# Side-chain preferences of a minibinder against a cyanobacterial nucleotidyltransferase domain

The target is a nucleotidyltransferase domain-containing protein from Cyanophyceae. The site considered here spans a helical surface, a neighbouring strand and nearby loops, and the design is a helical minibinder of 79 residues. All structures and all effects on binding are computed, and none has been tested by experiment.

Target sequence: MNSSQLKPILQKLKQSLFGLYQDKLEAIILYGSQARGDAKEFSDIDILVILKRQINPYQEIDKTSNIIYEICQEYDVLISRHFISAENFETTNTPFIHNVKKEGIYL

Starting binder sequence: SLERILRGFSPDDQETIRRFHRMLRVMQLDLASLRAAGGSEEEYQRLKELLKNKAREVIAAEPSAAVRAAQQQLLDEYL

Modelled complex:
Amino acid sequence: MNSSQLKPILQKLKQSLFGLYQDKLEAIILYGSQARGDAKEFSDIDILVILKRQINPYQEIDKTSNIIYEICQEYDVLISRHFISAENFETTNTPFIHNVKKEGIYL
Amino acid sequence: SLERILRGFSPDDQETIRRFHRMLRVMQLDLASLRAAGGSEEEYQRLKELLKNKAREVIAAEPSAAVRAAQQQLLDEYL
């Protein structure tokens, strides 16, 4: 997916998630193949949602389901979302977090 | 496969089935994301059941018996 196709999707994601979370949302990071620029036509859009407080992944997926499904339907894309607290994003040393910090693009 | 399931449906019904399929694919990504984050087997099964219930609600709201059957087949295959 080229940047002109990706940008409106990311703008909609940012607008919708900041509308939902307001001051609880620290950042949204694009990562994976779209962030690296090596995405193929079937590649998912991978986002990490950073929240200012501790999270329950079950609750956050449930809370965001309608937003994500509506965007996926509108733009005919797949979106993978992952949630982490700002504290855990700063302190966690997994390969996943390392790769997000290395290649991610803040929205 | 999705294409075989779609065969014989009207364009409108095909779009309904494609939208349902897309929702299931996003649900698979949500489950994979929980696993990648180190989610427990209990958390995984709880999320899976929540997502299956959301899909079942969409099926229950569908007026066409043939479309409901196609959606159910996809649900069983994907989740």
């Amino acid at each position: 997916m080229n940047s002109s196709q990706l940008k409106p999707i990311l703008q909609k994601l940012k607008q919708s998630l900041f509308g939902l979370y307001q001051d609880k949302l620290e950042a949204i990071i694009l990562y994976g193949s779209q962030a690296r620029g090596d995405a193929k036509e079937f590649s998912d859009i991978d986002i990490l949602v950073i929240l200012k407080r501790q999270i329950n992944p079950y609750q956050e997926i449930d809370k965001t389901s309608n937003i994500i499904y509506e965007i996926c339907q509108e733009y005919d894309v797949l979106i993978s979302r992952h949630f982490i607290s700002a504290e855990n994003f700063e302190t966690t040393n997994t390969p996943f977090i390392h790769n997000v910090k290395k290649e991610g693009i803040y929205l | 496969s999705l294409e075989r399931i779609l065969r014989g449906f009207s364009p409108d019904d095909q779009e309904t089935i494609r939208r349902f399929h897309r929702m299931l694919r996003v649900m698979q990504l949500d489950l994979a994301s929980l696993r990648a984050a180190g989610g427990s087997e209990e958390e995984y099964q709880r999320l899976k059941e929540l997502l299956k219930n959301k899909a079942r609600e969409v099926i229950a709201a569908e007026p066409s018996a043939a479309v409901r059957a196609a959606q159910q087949q996809l649900l069983d295959e994907y989740l």

The binder's second helix runs across target Tyr69, Cys72 and Gln73, the loop residue Asp76 and the strand beginning at Leu78. Its third helix meets target Tyr58, Ile61 and Asp62. Each mutant is made from the best design so far and compared with it, and every substitution is in the binder.

## The second helix and its neighbours

The first mutant is Arg22→Tyr + Leu47→Val. Binder Arg22 lies against target Cys72, hydrogen-bonds to Gln73 and forms a salt bridge with Asp76, while binder Leu47 touches target Ile61. The mutant is predicted to bind much less readily and is set aside. The tyrosine hydrogen-bonds to target Asp76 and reaches Leu78, and the valine meets Tyr58 instead of Ile61. Losing the charge pair and shortening a hydrophobic side chain may both contribute.

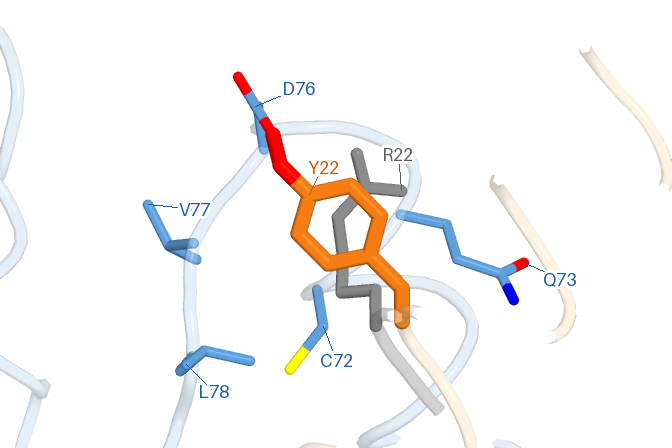
Arg22→Tyr near target Gln73, Asp76 and Leu78, with the old side chain in gray, the new one in orange and target residues in blue. In every panel, a dashed line is a polar contact in that particular model; only those that persist from model to model count as bonds in the text.

In Ser33→Trp + Arg46→Tyr, the original serine hydrogen-bonds to target Ser80 and the Arg81 backbone, and the arginine rests on target Tyr58. The model suggests a worse binder, which is not retained. The tyrosine still meets target Tyr58, but the tryptophan trades both hydrogen bonds for contact with His82, possibly loosening the hold on the strand.

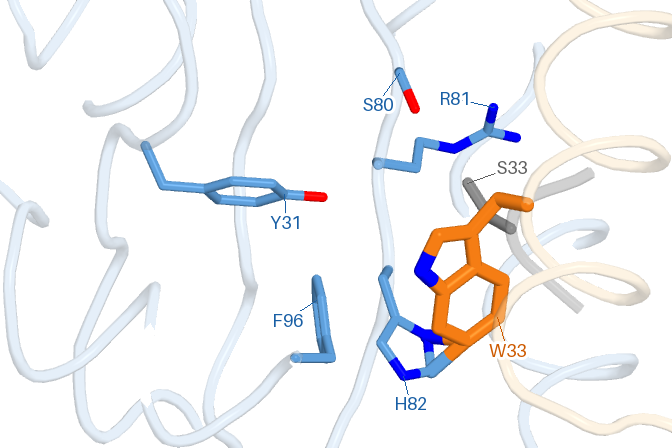
Ser33→Trp beside target Ser80, Arg81 and His82.

Arg19→His + Asp30→Ile alters two polar positions. Binder Arg19 touches target Gln73 and bonds to it through its own backbone, while binder Asp30 contacts target Ile61 and pairs with the charge of Arg81. A large loss in affinity is predicted, and the pair is dropped. The binder cannot be placed reliably, so removal of the salt bridge is only a plausible cause.

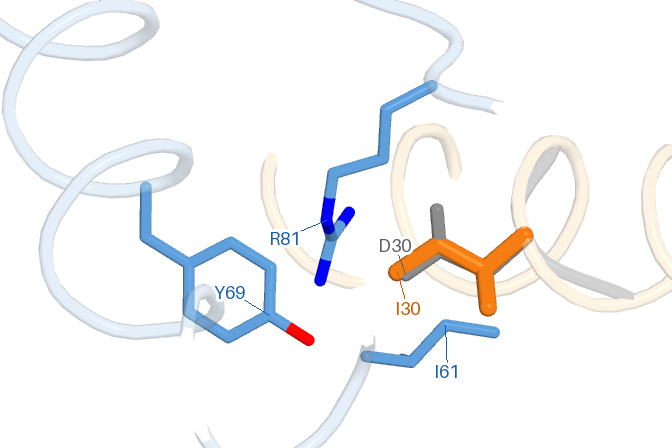
Asp30→Ile, superposed on the earlier pose, with target Ile61, Tyr69 and Arg81.

Arg4→Glu reverses a charge on the binder's first helix, where the arginine has no persistent target contact. This binder is expected to grip about as firmly as the best design so far, which stays unchanged. The glutamate also finds no lasting partner, consistent with a position outside the interface.

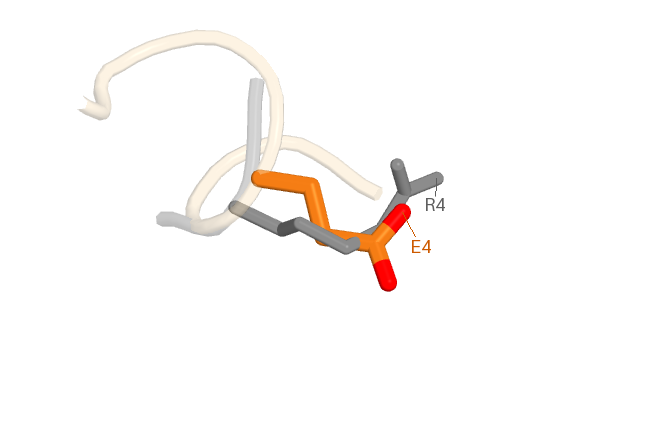
Arg4→Glu, with no target residue near enough to be drawn.

Arg19→Asn + Arg22→His replaces both arginines that touch target Gln73, including the partner of Asp76. Predicted affinity falls sharply, and neither substitution is kept. The asparagine touches target Gln73 without the backbone hydrogen bond, while the histidine contacts Cys72, Asp76 and Leu78 and bonds to the Val77 backbone. Farther away, binder Leu34 leaves target Pro57, and binder Glu43 gains a backbone bond to target Tyr58. The new bonds apparently do not repay what is lost.

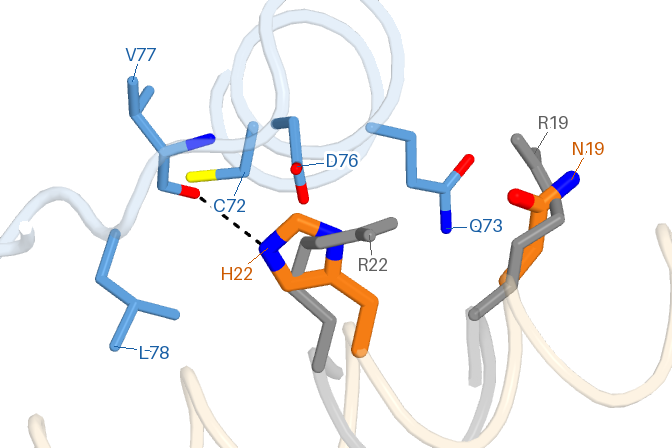
Arg19→Asn + Arg22→His near target Cys72, Gln73, Asp76 and Val77.

Val26→Tyr + Met27→Asn changes two hydrophobic residues that lie against target Tyr69, the valine also touching Cys72. The modelled interaction suffers greatly, and the mutant is discarded. No dependable arrangement emerges, though a bulky ring and a polar amide could each disturb a close hydrophobic fit.

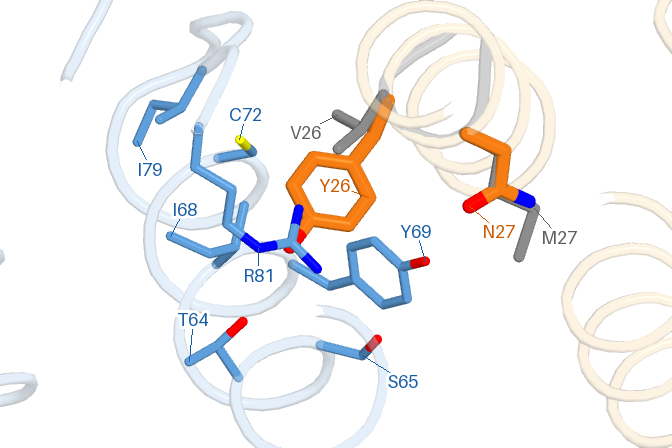
Val26→Tyr + Met27→Asn, superposed on the earlier pose, near target Ile68, Tyr69 and Cys72.

Arg19→Leu + Val26→Lys replaces an arginine on target Gln73 and the same valine on Tyr69 and Cys72. The binder is predicted to engage the target far less readily, so the starting design stands. The pose shifts: the leucine meets target Asp76 and Leu78, and the lysine pairs with Asp44 and bonds to Ser80. Binder Arg22 also abandons target Asp76 for Asp44. A charge at position 26 may draw the helix away from its hydrophobic seat.

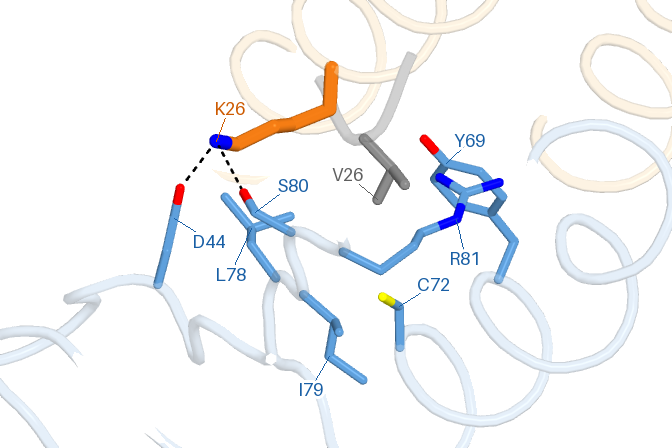
Val26→Lys with target Asp44, Tyr69, Cys72 and Ser80.

## The target strand and the Asp76 loop

Arg19→Gln + Ala37→Gln changes the residue against target Gln73 and an alanine that only grazes target His82. The prediction is for a better binder, and both substitutions are carried forward. Binder Gln19 preserves the arginine's contacts, while binder Gln37 lies against target Pro57 and His82 and hydrogen-bonds to the Phe83 backbone. This extension along the strand is a likely explanation, although neither substitution is tested alone.

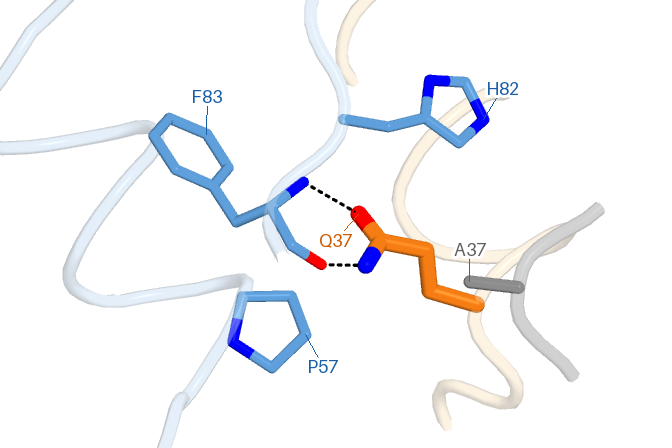
Ala37→Gln beside target Pro57, His82 and Phe83.

Arg22→His, now on its own, removes the arginine's hydrogen bond to target Gln73 and its salt bridge with Asp76. The computed result is a loss in affinity, and arginine stays. The histidine bonds to the backbones of target Cys72 and Val77 and touches Asp76 and Leu78. Burying a polar ring carries a desolvation cost, which these bonds may fail to offset.

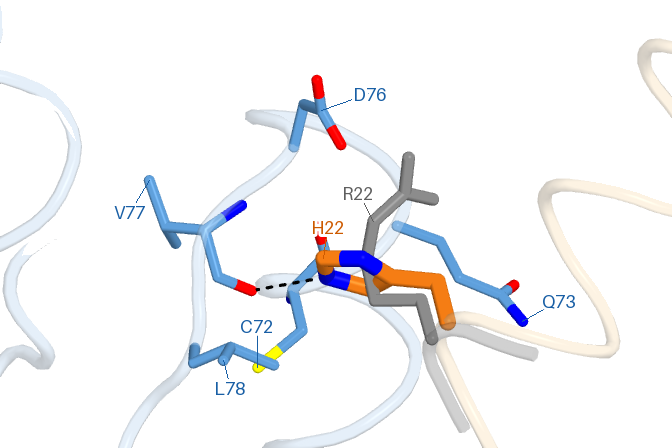
Arg22→His with target Cys72, Asp76, Val77 and Leu78.

Arg22→Leu gives up the same polar bonds to target Gln73 and Asp76. It yields a binder predicted to grip more firmly, which becomes the best design so far. The leucine rests against target Gln73, Asp76 and Leu78, so the salt bridge is dispensable in the model. Because histidine and tyrosine also reach Leu78, the advantage probably lies in leucine's aliphatic character and shape rather than in contact alone.

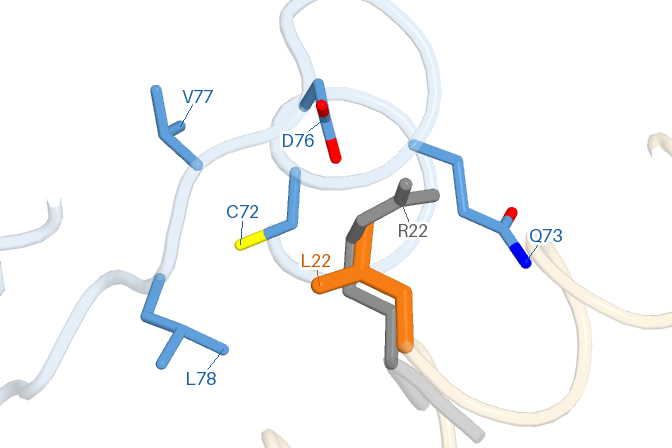
Arg22→Leu with target Gln73, Asp76 and Leu78.

Leu22→Lys + Leu51→Thr replaces that leucine on target Gln73, Asp76 and Leu78, along with a third-helix leucine that brushes Tyr69. The predicted interaction suffers, and both leucines are retained. The lysine restores a salt bridge with target Asp76 but leaves Leu78. Binder Val26 and Met27 lose contact with target Tyr69, and binder Asp30 loses its hydrogen bond to it. Binder Leu51 may support this patch, but the two effects cannot be separated.

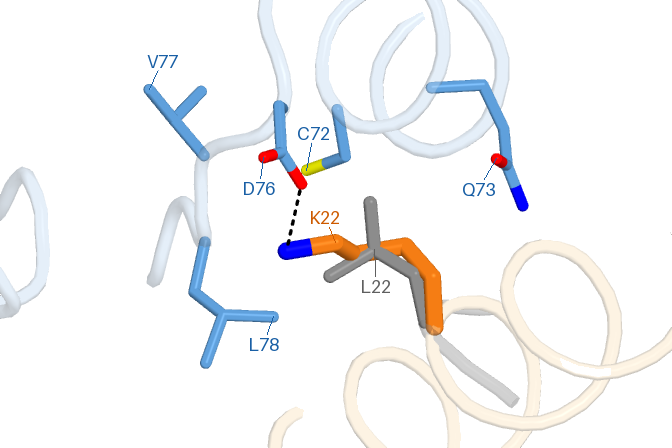
Leu22→Lys near target Gln73, Asp76 and Leu78.

Leu29→His + Ser33→Asn faces the strand, where the leucine now touches target Leu78 and the serine bonds to the Arg81 backbone. The model points to a worse binder, and the pair is dropped. The histidine exchanges target Leu78 for a hydrogen bond to Asp44. The asparagine keeps the backbone bond, adds another to target Ser80 and touches His82. These polar gains may be worth less than the hydrophobic contact surrendered.

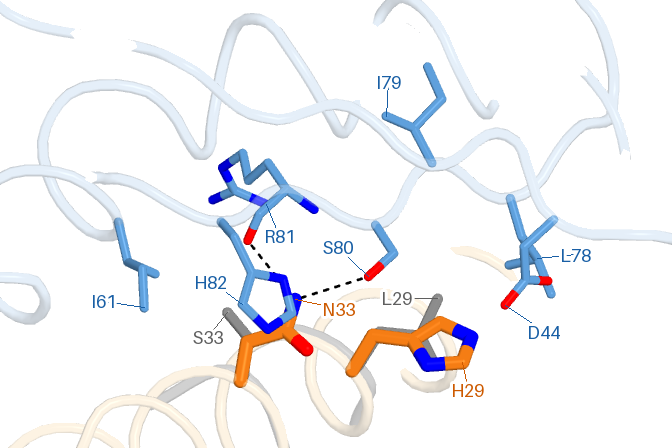
Leu29→His + Ser33→Asn near target Asp44, Leu78, Ser80 and Arg81.

Gln19→Tyr + Leu29→His again replaces the leucine on target Leu78, together with the glutamine whose backbone bonds to Gln73. Predicted affinity drops steeply, and neither change is adopted. The new residues touch the same partners, but the backbone bond disappears and binder Leu22 slips from target Gln73 to Cys72. The missing bond and a more polar neighbour for target Leu78 could both matter, though the contacts hardly explain so large a fall.

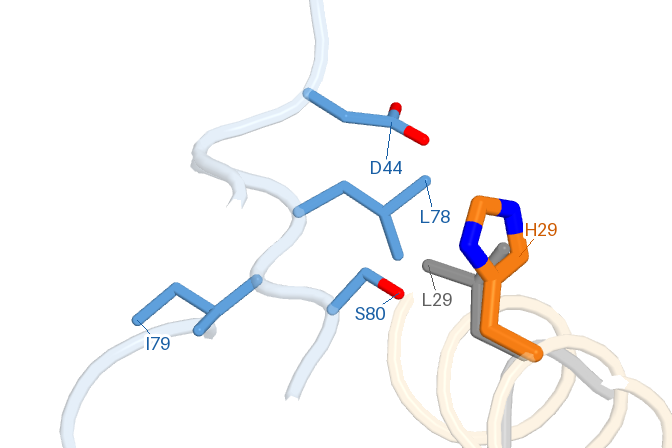
Leu29→His with target Asp44, Leu78, Ile79 and Ser80.

Ser33→Thr + Arg46→Lys changes the serine bonded to the target Arg81 backbone and the arginine on Tyr58. By prediction this is a better binder, and both substitutions are kept. The threonine preserves the bond and adds contact with target Ile61 and His82, while the lysine remains on Tyr58. Binder Gln37 also settles against target Phe83, although binder Leu22 leaves target Gln73. Threonine's methyl group plausibly adds packing without sacrificing the bond, but the lysine may share the credit.

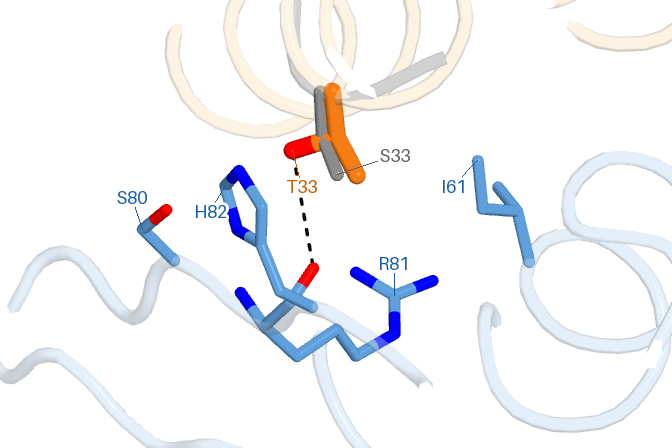
Ser33→Thr beside target Ile61, Ser80, Arg81 and His82.

## The Tyr58 and Leu78 flanks

Leu22→Tyr + Leu47→Phe places aromatic rings where one leucine meets target Asp76 and Leu78 and the other meets Tyr58 and Ile61. A large loss in affinity is computed, and the leucines stay. The model gives no trustworthy placement, so crowding by either ring remains conjecture.

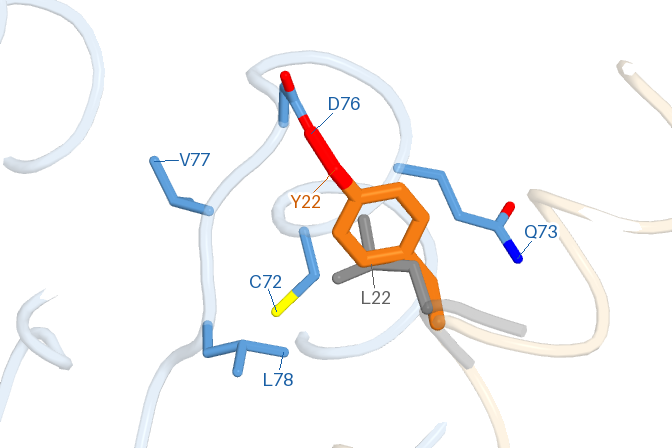
Leu22→Tyr near target Cys72, Asp76 and Leu78.

Met23→Arg + Gln37→Lys replaces the methionine on target Tyr69 and the glutamine engaging Pro57, His82 and Phe83. The resulting binder is expected to grip far less firmly and is discarded. Its position on the target is uncertain. Arginine may suit the hydrophobic patch poorly, and lysine lacks the amide's ability both to donate and to accept hydrogen bonds.

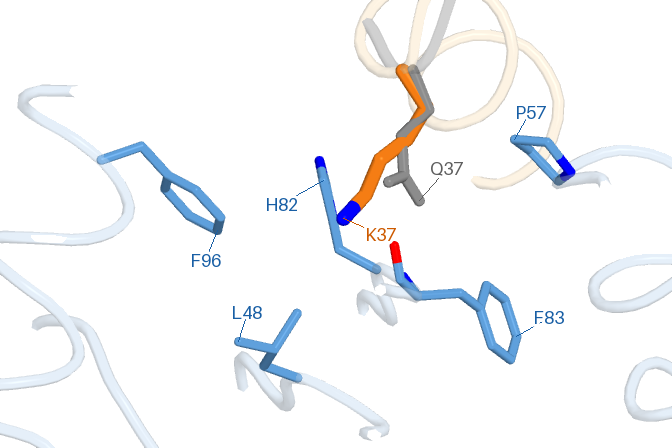
Gln37→Lys, superposed on the earlier pose, with target Pro57, His82 and Phe83.

Leu50→Tyr enlarges a third-helix residue that only skims target Tyr58 and Asp62. Predicted affinity goes down, and leucine is retained. The tyrosine contacts both residues and hydrogen-bonds to Asp62. Across the interface, however, binder Leu22 leaves target Asp76 and Leu78, and binder Gln19 loses its backbone bond as other bonds form to target Gln73. The local gain seems to come at the price of reseating the second helix.

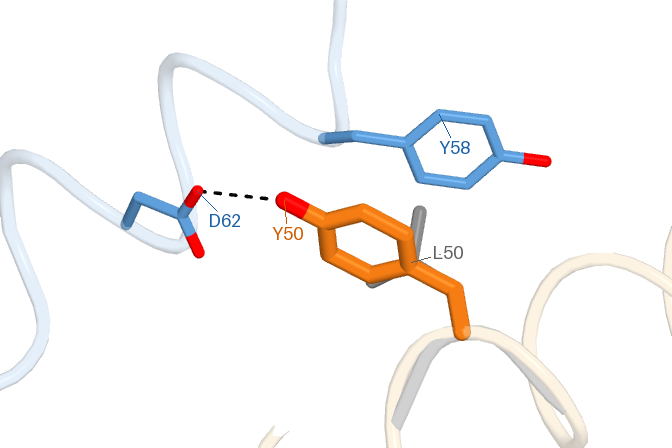
Leu50→Tyr near target Tyr58 and Asp62, with the earlier binder superposed on the new pose.

Glu43→Arg reverses the charge of a residue lying against target Tyr58. The modelled interaction suffers severely, and glutamate stays. There are no reliable new contacts to explain this, though repulsion from binder Lys46, about a helical turn away, is one possibility.

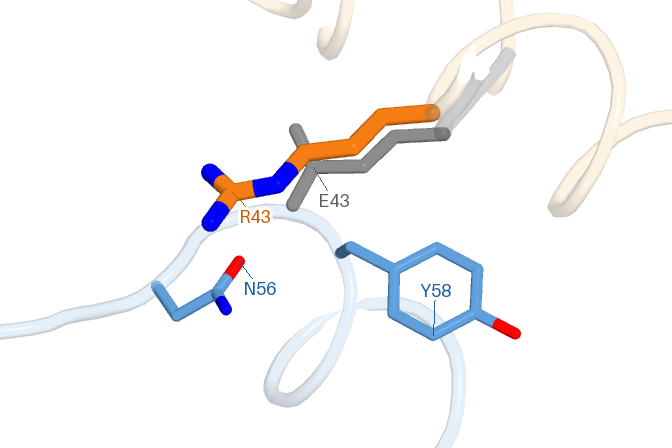
Glu43→Arg beside target Asn56 and Tyr58.

Leu22→Pro replaces the leucine against target Asp76 and Leu78. The mutant is predicted to bind less readily and is not kept. The proline scarcely reaches either residue, although binder Val26 now touches target Leu78. Proline's short reach and its tendency to distort helices are both likely factors.

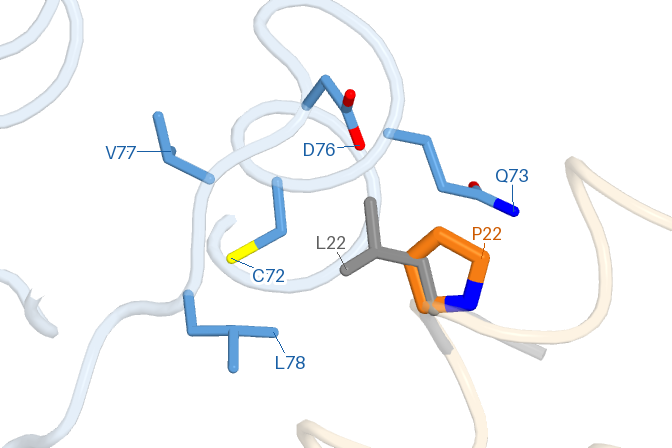
Leu22→Pro near target Cys72, Asp76 and Leu78.

## The interface as a whole

The best design overall carries Arg19→Gln + Arg22→Leu + Ser33→Thr + Ala37→Gln + Arg46→Lys. It is predicted to be a far better binder than the starting design, and its interface is modelled with confidence.

Final binder sequence: SLERILRGFSPDDQETIRQFHLMLRVMQLDLATLRAQGGSEEEYQKLKELLKNKAREVIAAEPSAAVRAAQQQLLDEYL

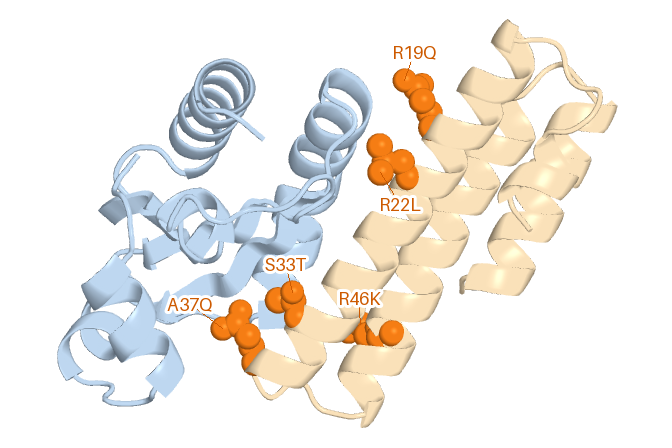
The final complex, with the target in pale blue, the binder in pale orange and side chains that differ from the start as orange spheres.

The predictions favour a second helix with moderately sized nonpolar side chains: binder Met23, Val26 and Met27 around target Tyr69, and binder Leu22 and Leu29 on target Leu78. Specific polar interactions accompany them. Binder Asp30 bonds to target Tyr69 and Arg81, and the backbone of binder Gln19 to target Gln73. Along the strand, the preferred design has a small hydroxyl-bearing residue at binder position 33 and a long amide at 37, each combining close packing with a hydrogen bond to the target backbone. On the third helix, binder Glu43, Lys46 and Leu47 surround target Tyr58.

The predictions most directly disfavour histidine or proline at binder position 22, arginine at 43 and tyrosine at 50. Paired substitutions argue less specifically against large rings at 19, 22, 26, 33 and 47, polar or charged residues in the hydrophobic patch, and removal of binder Asp30. Additional hydrogen bonds and salt bridges appear to offer little when they displace the packing already in place.